# Substitutions in a minibinder against Bacteroidaceae thioredoxin

The target is thioredoxin from Bacteroidaceae: MKKTITCILLTAGLTGYLSAQTPVQDKSDKNSGKVIRMDKQMFLDNIFDYTSGSTNWKYKGEKPAVIDFYATWCGPCRMVAPLLKSLAKEYKDRIAFYKVDTDKQKELSAVMGIQSLPTIIFIPKTGQPQIIIGAANKATFRKAIEEVLLKE

The starting minibinder is: QYFFIMTREEFREFFKAAMEFAKEYFEDNKKNGDGEEDIDKFRRYAAEFMGDFYYERMKKREQ

Computed backbone of the complex, before any changes:
């Protein structure tokens, strides 16, 4: 039912006589609060299976998502990345954040019609995403999150 | 302006176009098996088409 491990260290000759105990933490999404590297298979499994032949967007995930399509050589992408990393911490447990290296994921990027970098896709649980292309500021990204992903 | 917003309503049109281009790519690759040159050609063709889409949207927003 519960597991308790306490590590109590005492000085001067009594140190270490007690059993070690560590509080059991509640389970949480260990990927929450981070921007997760996404490849083709992770996209197909968690976002949308574009190999299915469907042309109608239908998001597969349980939480809203933000996907940052970038490249390592892209200066504006480097400006955006820390803003999204900060937002991932701010919206921990509420929104899943991903990043896609377009040089490593050429098929996924081409299929999604990524033409300019960075391209950031804001995916609500239901309905159509919103896309922001280019170096926007953090307030602009937060507004998209609040209005597109969290308005209800 | 350093950024462009594609609205949720505009995404439907964008996504349909992207999926239609992807269908051509997958059909050609399944038949021929020589995908790497085809993906680069697909990316360039899609870039030209979707670039016009973005340019027209940006132009409308400046009016």
């Amino acid at each position: 039912m519960k597991k308790t491990i306490t590590c109590i260290l005492l000085t001067a000759g009594l140190t270490g006589y007690l059993s070690a105990q560590t509080p059991v933490q509640d389970k949480s999404d260990k990927n929450s609060g981070k921007v997760i590297r996404m490849d083709k298979q992770m996209f197909l499994d968690n976002i949308f299976d574009y190999t299915s032949g469907s042309t109608n967007w239908k998001y597969k995930g349980e939480k809203p998502a933000v996907i940052d399509f970038y490249a390592t050589w892209c200066g504006p992408c480097r400006m955006v990345a820390p803003l999204l990393k900060s937002l991932a911490k701010e919206y921990k447990d509420r929104i899943a954040f991903y990043k896609v290296d377009t040089d490593k994921q050429k098929e996924l990027s081409a299929v999604m019609g990524i033409q300019s970098l960075p391209t950031i896709i804001f995916i609500p649980k239901t309905g159509q995403p919103q896309i922001i292309i280019g170096a926007a500021n953090k307030a602009t990204f937060r507004k998209a999150i609040e209005e597109v992903l969290l308005k209800e | 302006q350093y950024f462009f917003i594609m609205t949720r309503e505009e995404f439907r049109e964008f996504f349909k176009a992207a999926m239609e281009f992807a269908k051509e790519y997958f059909e050609d690759n399944k038949k021929n098996g020589d995908g790497e040159e085809d993906i680069d050609k697909f990316r360039r063709y899609a870039a030209e088409f979707m670039g016009d889409f973005y340019y027209e949207r940006m132009k409308k927003r400046e009016q």

All structures and binding changes here are computed predictions, not laboratory measurements.

## Arg8Val/Arg12Tyr/Met19Trp

In the binder's first helix, Arg8 hydrogen-bonds to the backbone of target Thr126 and Gln128, Arg12 rests on that glutamine, and Met19 meets target Tyr50, Thr55 and Val111. Can I order Arg8Val/Arg12Tyr/Met19Trp without worrying about losing binding?

No, predicted binding drops sharply, and the candidate finds no reliable placement. Valine cannot make arginine's side-chain hydrogen bonds, and the new aromatics may crowd the interface, but the blame cannot be divided.

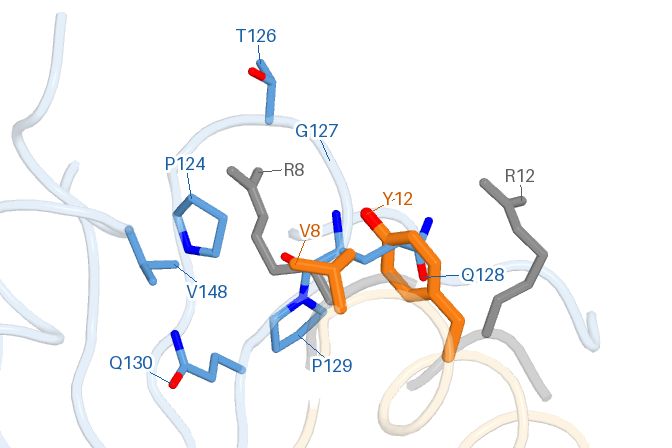
Arg8Val/Arg12Tyr laid onto the parent's pose near target Thr126 and Gln128, with old side chains gray, new ones orange and target residues blue. Here and below, any dashes link polar atoms that lie close in one sampled model; the text follows the consensus of the predictions, so the two can differ.

## Phe11Leu

Binder Phe11, in the first helix, nestles among target Trp57, Gln128, Pro129 and Ile131. What happens to binding when the binder carries Phe11Leu?

It probably deteriorates severely, and no convincing complex emerges. Leucine is also hydrophobic, so the site seems to need the ring's size and flat shape.

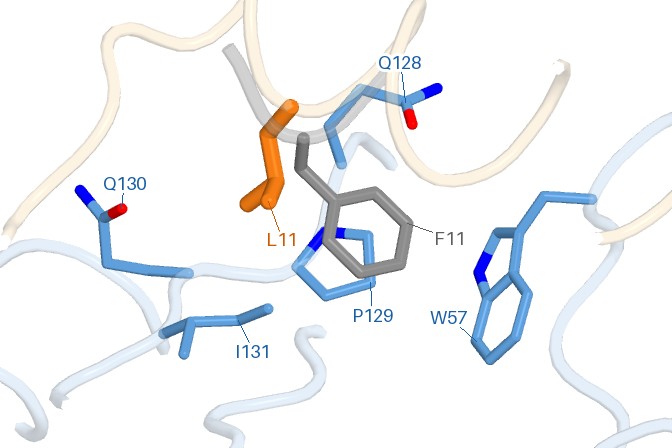
Phe11Leu beside target Trp57, Pro129 and Ile131.

## Phe4Ile/Phe15Leu

Phe4, on the binder's strand, pairs backbones with target Ile133 and lies against it. Phe15, in the first helix, touches target Phe48, Thr55, Asn56, Trp57 and Met112. Is Phe4Ile/Phe15Leu likely to gain or lose affinity?

It is likely to lose a great deal, and its docking becomes uncertain. Leucine may underfill the aromatic patch around binder position 15, though either substitution could be responsible.

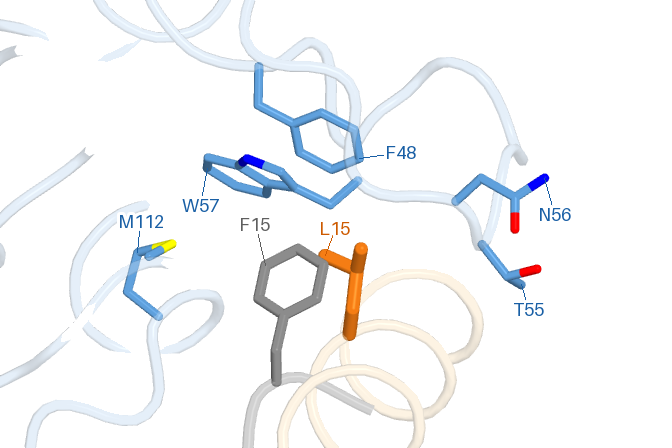
Phe15Leu beside target Phe48, Trp57 and Met112.

## Tyr54Val

Tyr54, in the binder's second helix, leans on target Gln115 and Ile133. If we introduce Tyr54Val, should we expect the binder to improve?

Yes, improvement is expected. Valine keeps the Ile133 contact, while binder Ala47 now reaches target Gln115. A smaller side chain may let the helix settle more comfortably. This candidate becomes the parent.

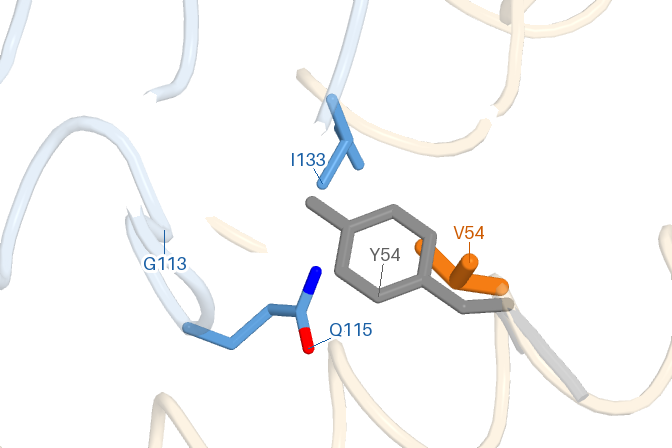
Tyr54Val beside target Gln115 and Ile133.

## Gly51Ser

Gly51, also in the binder's second helix, only grazes target Gln115. Does Gly51Ser hold onto the target as well as the parent?

Yes, about as well in the prediction. Serine likewise just skims Gln115, apparently fitting without adding anything useful. The parent keeps glycine.

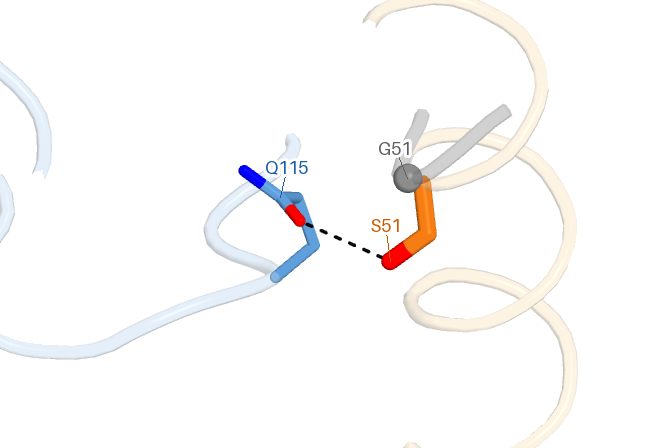
Gly51Ser near target Gln115.

## Phe26Tyr

Phe26, in the binder's first helix, contacts target Tyr50, Glu107 and Val111. Can I order Phe26Tyr without risking binding?

Yes, predicted binding holds steady. Tyrosine stays against Tyr50 and hydrogen-bonds to Glu107, but gives up its packing with Glu107 and Val111. The trade seems even, and the parent is unchanged.

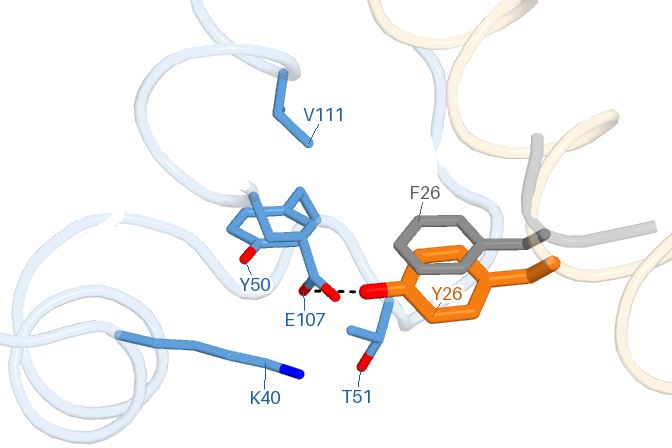
Phe26Tyr beside target Tyr50, Glu107 and Val111.

## Phe3Tyr/Phe14Tyr

Phe3, just before the binder's strand, covers target Ile132, Gly134, Ala136 and Thr140. Phe14, in the first helix, meets target Met112, Gly113 and Ile131. What happens to binding with Phe3Tyr/Phe14Tyr?

It probably improves. Tyr3 keeps the same partners, Tyr14 only brushes Met112 and Gly113, and binder Ala46 gains contact with target Ala110. These contacts do not clearly explain the gain or credit either hydroxyl. Both substitutions are carried forward.

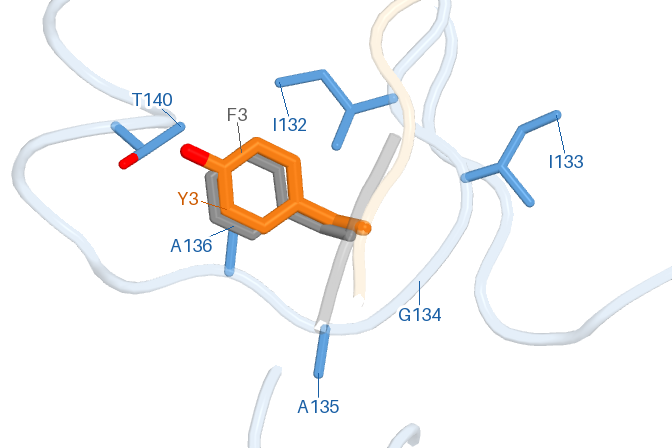
Phe3Tyr beside target Ile132, Gly134, Ala136 and Thr140.

## Tyr2Asn/Met6Ile/Asp52Lys

Binder Tyr2 lightly touches the target from Ile133 to Ala135. Met6, on the binder's strand, pairs backbones and packs with target Ile131, while Asp52, in the second helix, has no consistent partner. Is Tyr2Asn/Met6Ile/Asp52Lys likely to gain or lose affinity?

It is likely to gain. The substituted positions keep the same contacts, but binder Tyr14 now hydrogen-bonds to the backbone of target Met112 and Gly113. Binder Phe26 slips off target Tyr50 and Glu107. Isoleucine favors strands and may steady the pairing, although its contribution is not isolated. All three join the parent.

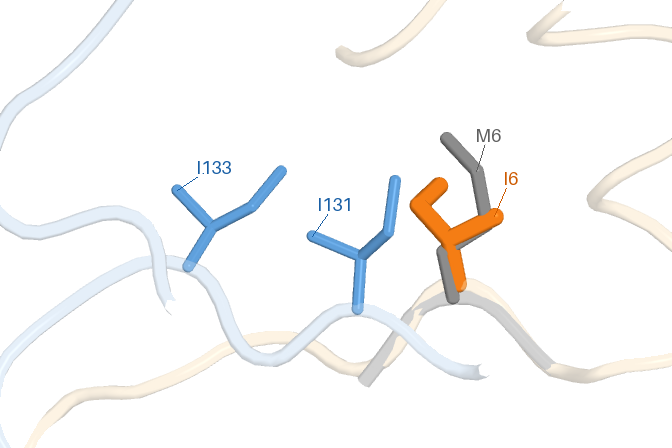
Met6Ile beside target Ile131 and Ile133.

## Ile6Trp

Binder Ile6 sits against target Ile131, and their backbones hydrogen-bond. Should we expect Ile6Trp to improve the binder?

No, expect a steep decline. Tryptophan keeps the pairing and also reaches target Ile133, yet binder Phe11 loses target Gln128, and binder Arg43 loses its hydrogen bonds to target Thr102. A position that accepts methionine and isoleucine may be too tight for this bulky ring, forcing shifts elsewhere.

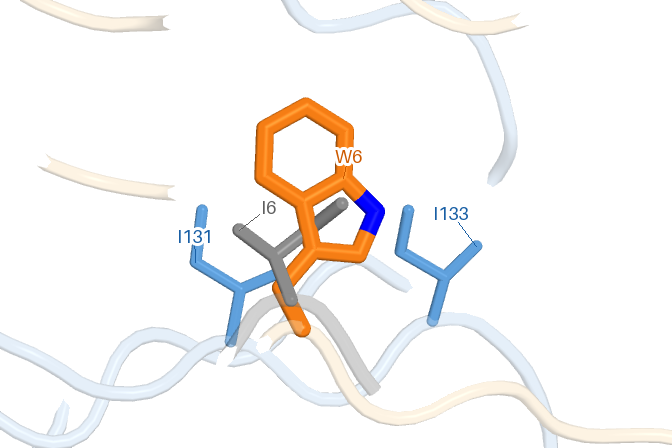
Ile6Trp beside target Ile131 and Ile133.

## Arg8Gln/Arg12Lys/Ala47Arg

Binder Arg8 bonds to the backbone of target Thr126 and Gln128, and Arg12 now only skims target Asn56 and Gln128. Ala47, in the binder's second helix, touches target Gln115. Does Arg8Gln/Arg12Lys/Ala47Arg hold on as well as the parent?

Yes, the modelled grip is much the same. Gln8 keeps the Gln128 bond but not the one to Thr126, Lys12 lies against Gln128, and Arg47 still meets Gln115. With the main partners preserved, little seems to change, and none is adopted.

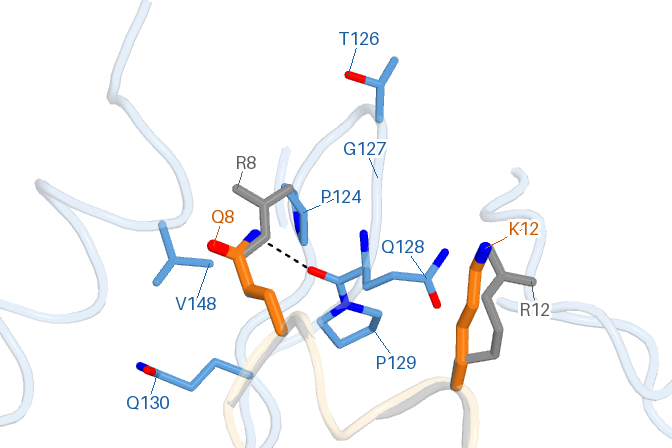
Arg8Gln/Arg12Lys near target Thr126, Gln128 and Val148.

## Arg8Gln/Ile39Val/Phe49His

Besides its hydrogen bonds, binder Arg8 packs with target Gln128 and Val148. In the binder's second helix, Ile39 rests on target Lys106 and Glu107, while Phe49 has no lasting target contact. Can I order Arg8Gln/Ile39Val/Phe49His without losing binding?

Yes, binding is predicted to hold. Gln8 retains the packing and the Gln128 bond, Val39 keeps both neighbors, and His49 stays clear of the target, which plausibly explains the tolerance. The parent stays.

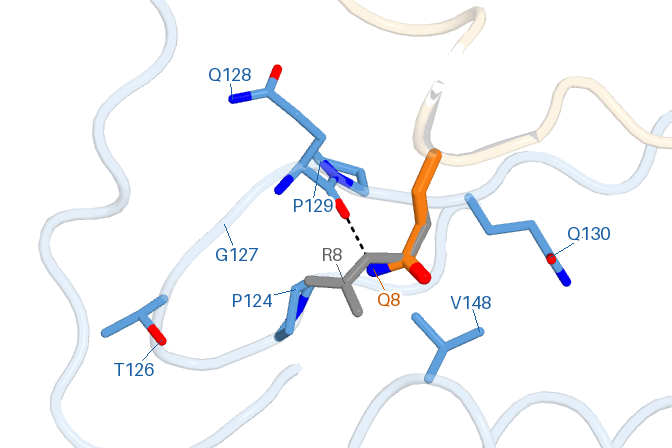
Arg8Gln near target Gln128 and Val148.

## Arg8Gln/Ile39Val

Binder Arg8 grips the target's Thr126–Gln128 loop, and binder Ile39 meets the helix bearing target Lys106 and Glu107. What happens to binding with only Arg8Gln/Ile39Val?

It probably stays level. Gln8 again holds Gln128, and Val39 keeps its partners. The similar result without Phe49His suggests that substitution matters little. The pair is not retained.

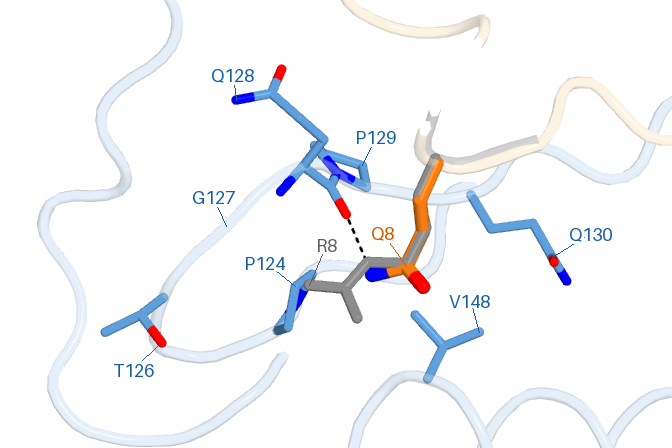
Arg8Gln near target Thr126 and Gln128.

## Ile39Val

Binder Ile39 lies along target Lys106 and Glu107. Is Ile39Val alone likely to gain or lose affinity?

Likely neither. Valine reaches both residues, so isoleucine's extra carbon appears dispensable. Binder Lys23 gains a hydrogen bond to the backbone of target Gly53 without evident benefit, and the parent keeps Ile39.

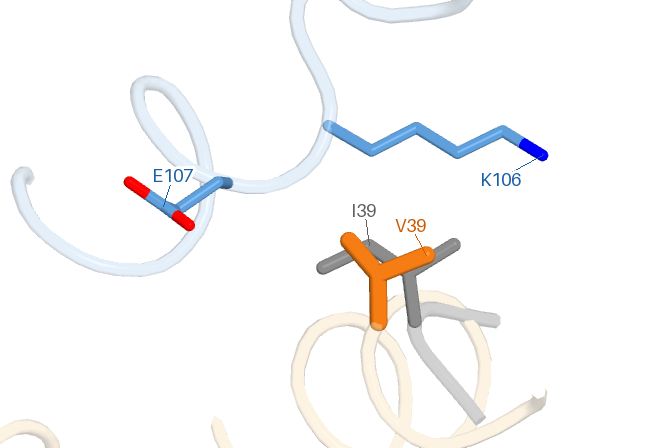
Ile39Val beside target Lys106 and Glu107.

## Arg8Gln/Arg43Ala

Binder Arg8 bonds to the target's Thr126–Gln128 loop. Arg43, in the binder's second helix, hydrogen-bonds to target Thr102 and forms a salt bridge with target Asp103, despite the nearby positive charge of target Lys106. Should we expect Arg8Gln/Arg43Ala to improve the binder?

No, expect a decline. Gln8 keeps its Gln128 bond, but Ala43 abandons the polar network and merely grazes target Ala110. Binder Tyr14 also loses its bonds to the target backbone. Since several earlier candidates tolerate Arg8Gln, Arg43Ala is the likelier cause.

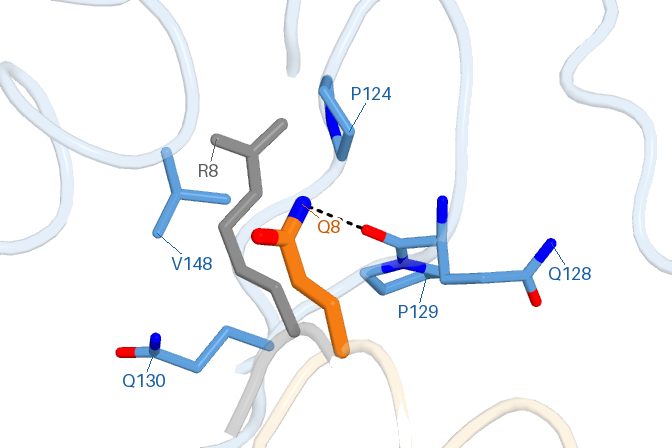
Arg8Gln near target Gln128, Gln130 and Val148, with the parent laid onto the new pose.

## Arg8Pro/Phe11Leu

Binder Arg8 bonds to target Thr126 and Gln128, and neighboring Phe11 fills the space by target Trp57, Pro129 and Ile131. Does Arg8Pro/Phe11Leu hold on as well as the parent?

No, it is predicted to hold far less well, with no trustworthy bound arrangement. Proline cannot donate hydrogen bonds, but Phe11Leu alone is just as disruptive in the starting design, so proline's share is unknown.

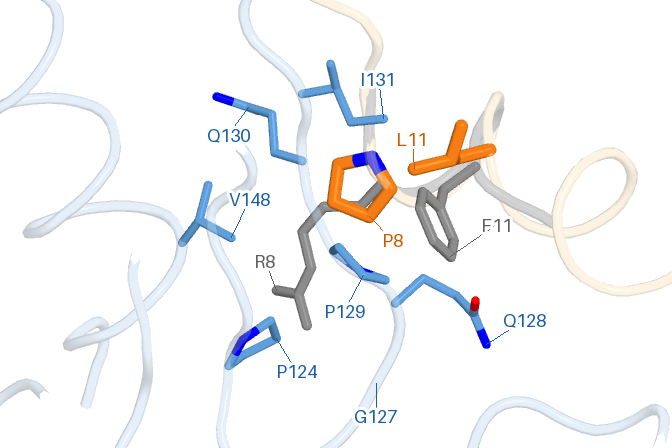
Arg8Pro/Phe11Leu near target Gln128, Pro129 and Ile131.

## Arg8Gln/Ala47Arg

Binder Arg8 reaches target Thr126, Gln128 and Val148, while binder Ala47 touches target Gln115. Can I order Arg8Gln/Ala47Arg without weakening binding?

Yes, predicted binding is essentially unchanged. Gln8 keeps Gln128 and Val148, and Arg47 finds nothing beyond Gln115, suggesting room for a long side chain but no reward. The parent stands.

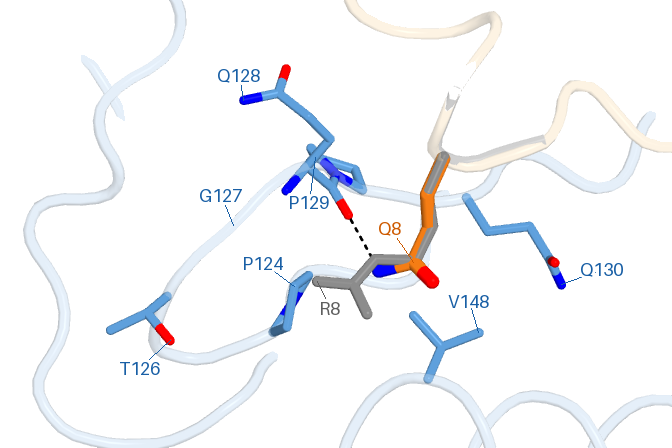
Arg8Gln near target Thr126, Gln128 and Val148.

## Phe26Leu

In the current parent, binder Phe26 no longer touches the target consistently. What happens to binding with Phe26Leu?

It probably stays level, although leucine makes contact with target Tyr50 and Val111. Phenylalanine, tyrosine and leucine all fare similarly, so this position seems peripheral. Phe26 remains.

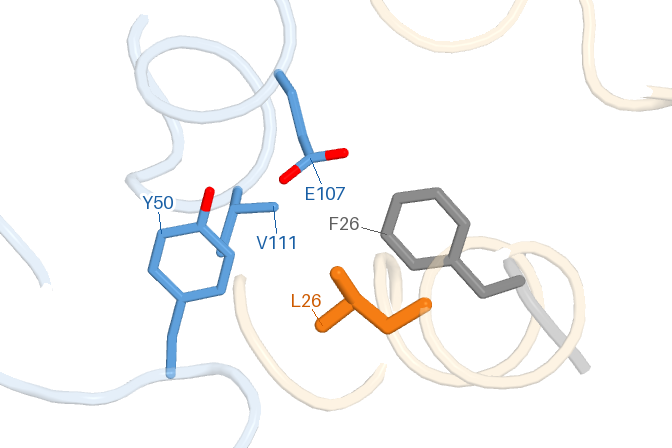
Phe26Leu near target Tyr50, Glu107 and Val111, with the parent laid onto the new pose.

## Arg8Gln

Binder Arg8 bonds to the backbone of target Thr126 and Gln128 and lies against target Val148. Is Arg8Gln by itself likely to gain or lose affinity?

Neither; affinity probably holds, and the parent keeps arginine. Glutamine retains the Gln128 bond and Val148 contact, so the positive charge and the Thr126 bond both appear optional. This also strengthens the case against Arg43Ala.

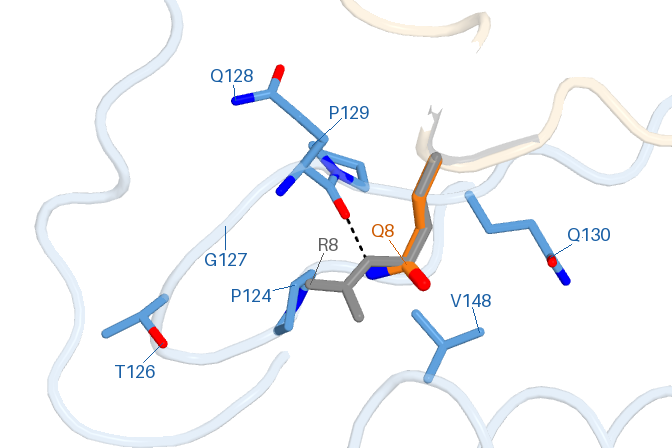
Arg8Gln beside target Thr126, Gln128 and Val148.

## Phe11Leu

Binder Phe11 still sits among target Trp57, Gln128, Pro129 and Ile131. Should we expect Phe11Leu to improve the current parent?

No, expect a large decline, again without a dependable docked structure. Gains elsewhere apparently cannot make up for the missing ring.

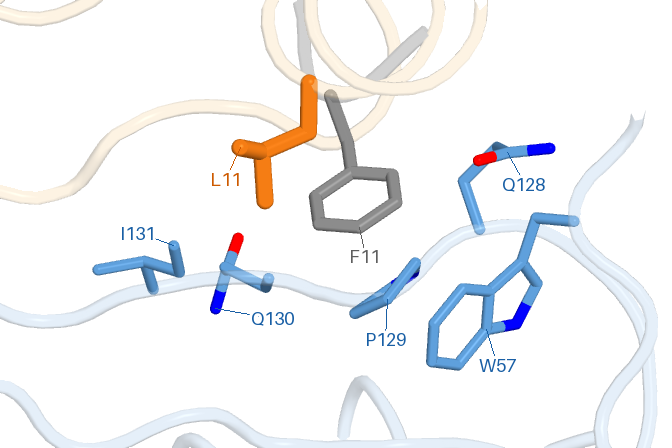
Phe11Leu beside target Trp57, Gln128, Pro129 and Ile131.

## What does this target want from a binder?

The best design carries Tyr2Asn/Phe3Tyr/Met6Ile/Phe14Tyr/Asp52Lys/Tyr54Val. It has a confidently modelled interface and is predicted to bind far better than the starting design.

Its sequence is: QNYFIITREEFREYFKAAMEFAKEYFEDNKKNGDGEEDIDKFRRYAAEFMGKFVYERMKKREQ

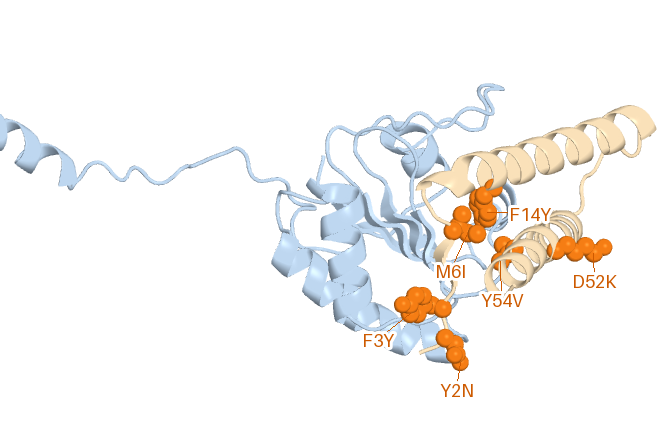
The final complex, with the target pale blue, the binder pale orange and side chains that differ from the start as orange spheres.

The predictions favor a short strand whose positions 4 and 6 pair with target Ile133 and Ile131, with a moderately sized hydrophobic residue such as isoleucine at 6. The clearest need is binder Phe11 against target Trp57 and Pro129. Binder Phe4 and Phe15 are worth keeping too, though they are only replaced together. Tyrosines suit binder positions 3 and 14, the latter bonding to the backbone of target Met112 and Gly113.

Binder position 8 does well with arginine or glutamine, either of which can bond to the backbone of target Gln128. The second helix fares best with Arg43 facing target Thr102 and Asp103, and with compact valine at 54. Binder positions 26, 39, 47 and 51 tolerate the alternatives tried.

The predictions argue against leucine at binder position 11, tryptophan at 6 and, most likely, alanine at 43. Valine and proline at 8 appear only in combinations that fare badly, so they deserve caution.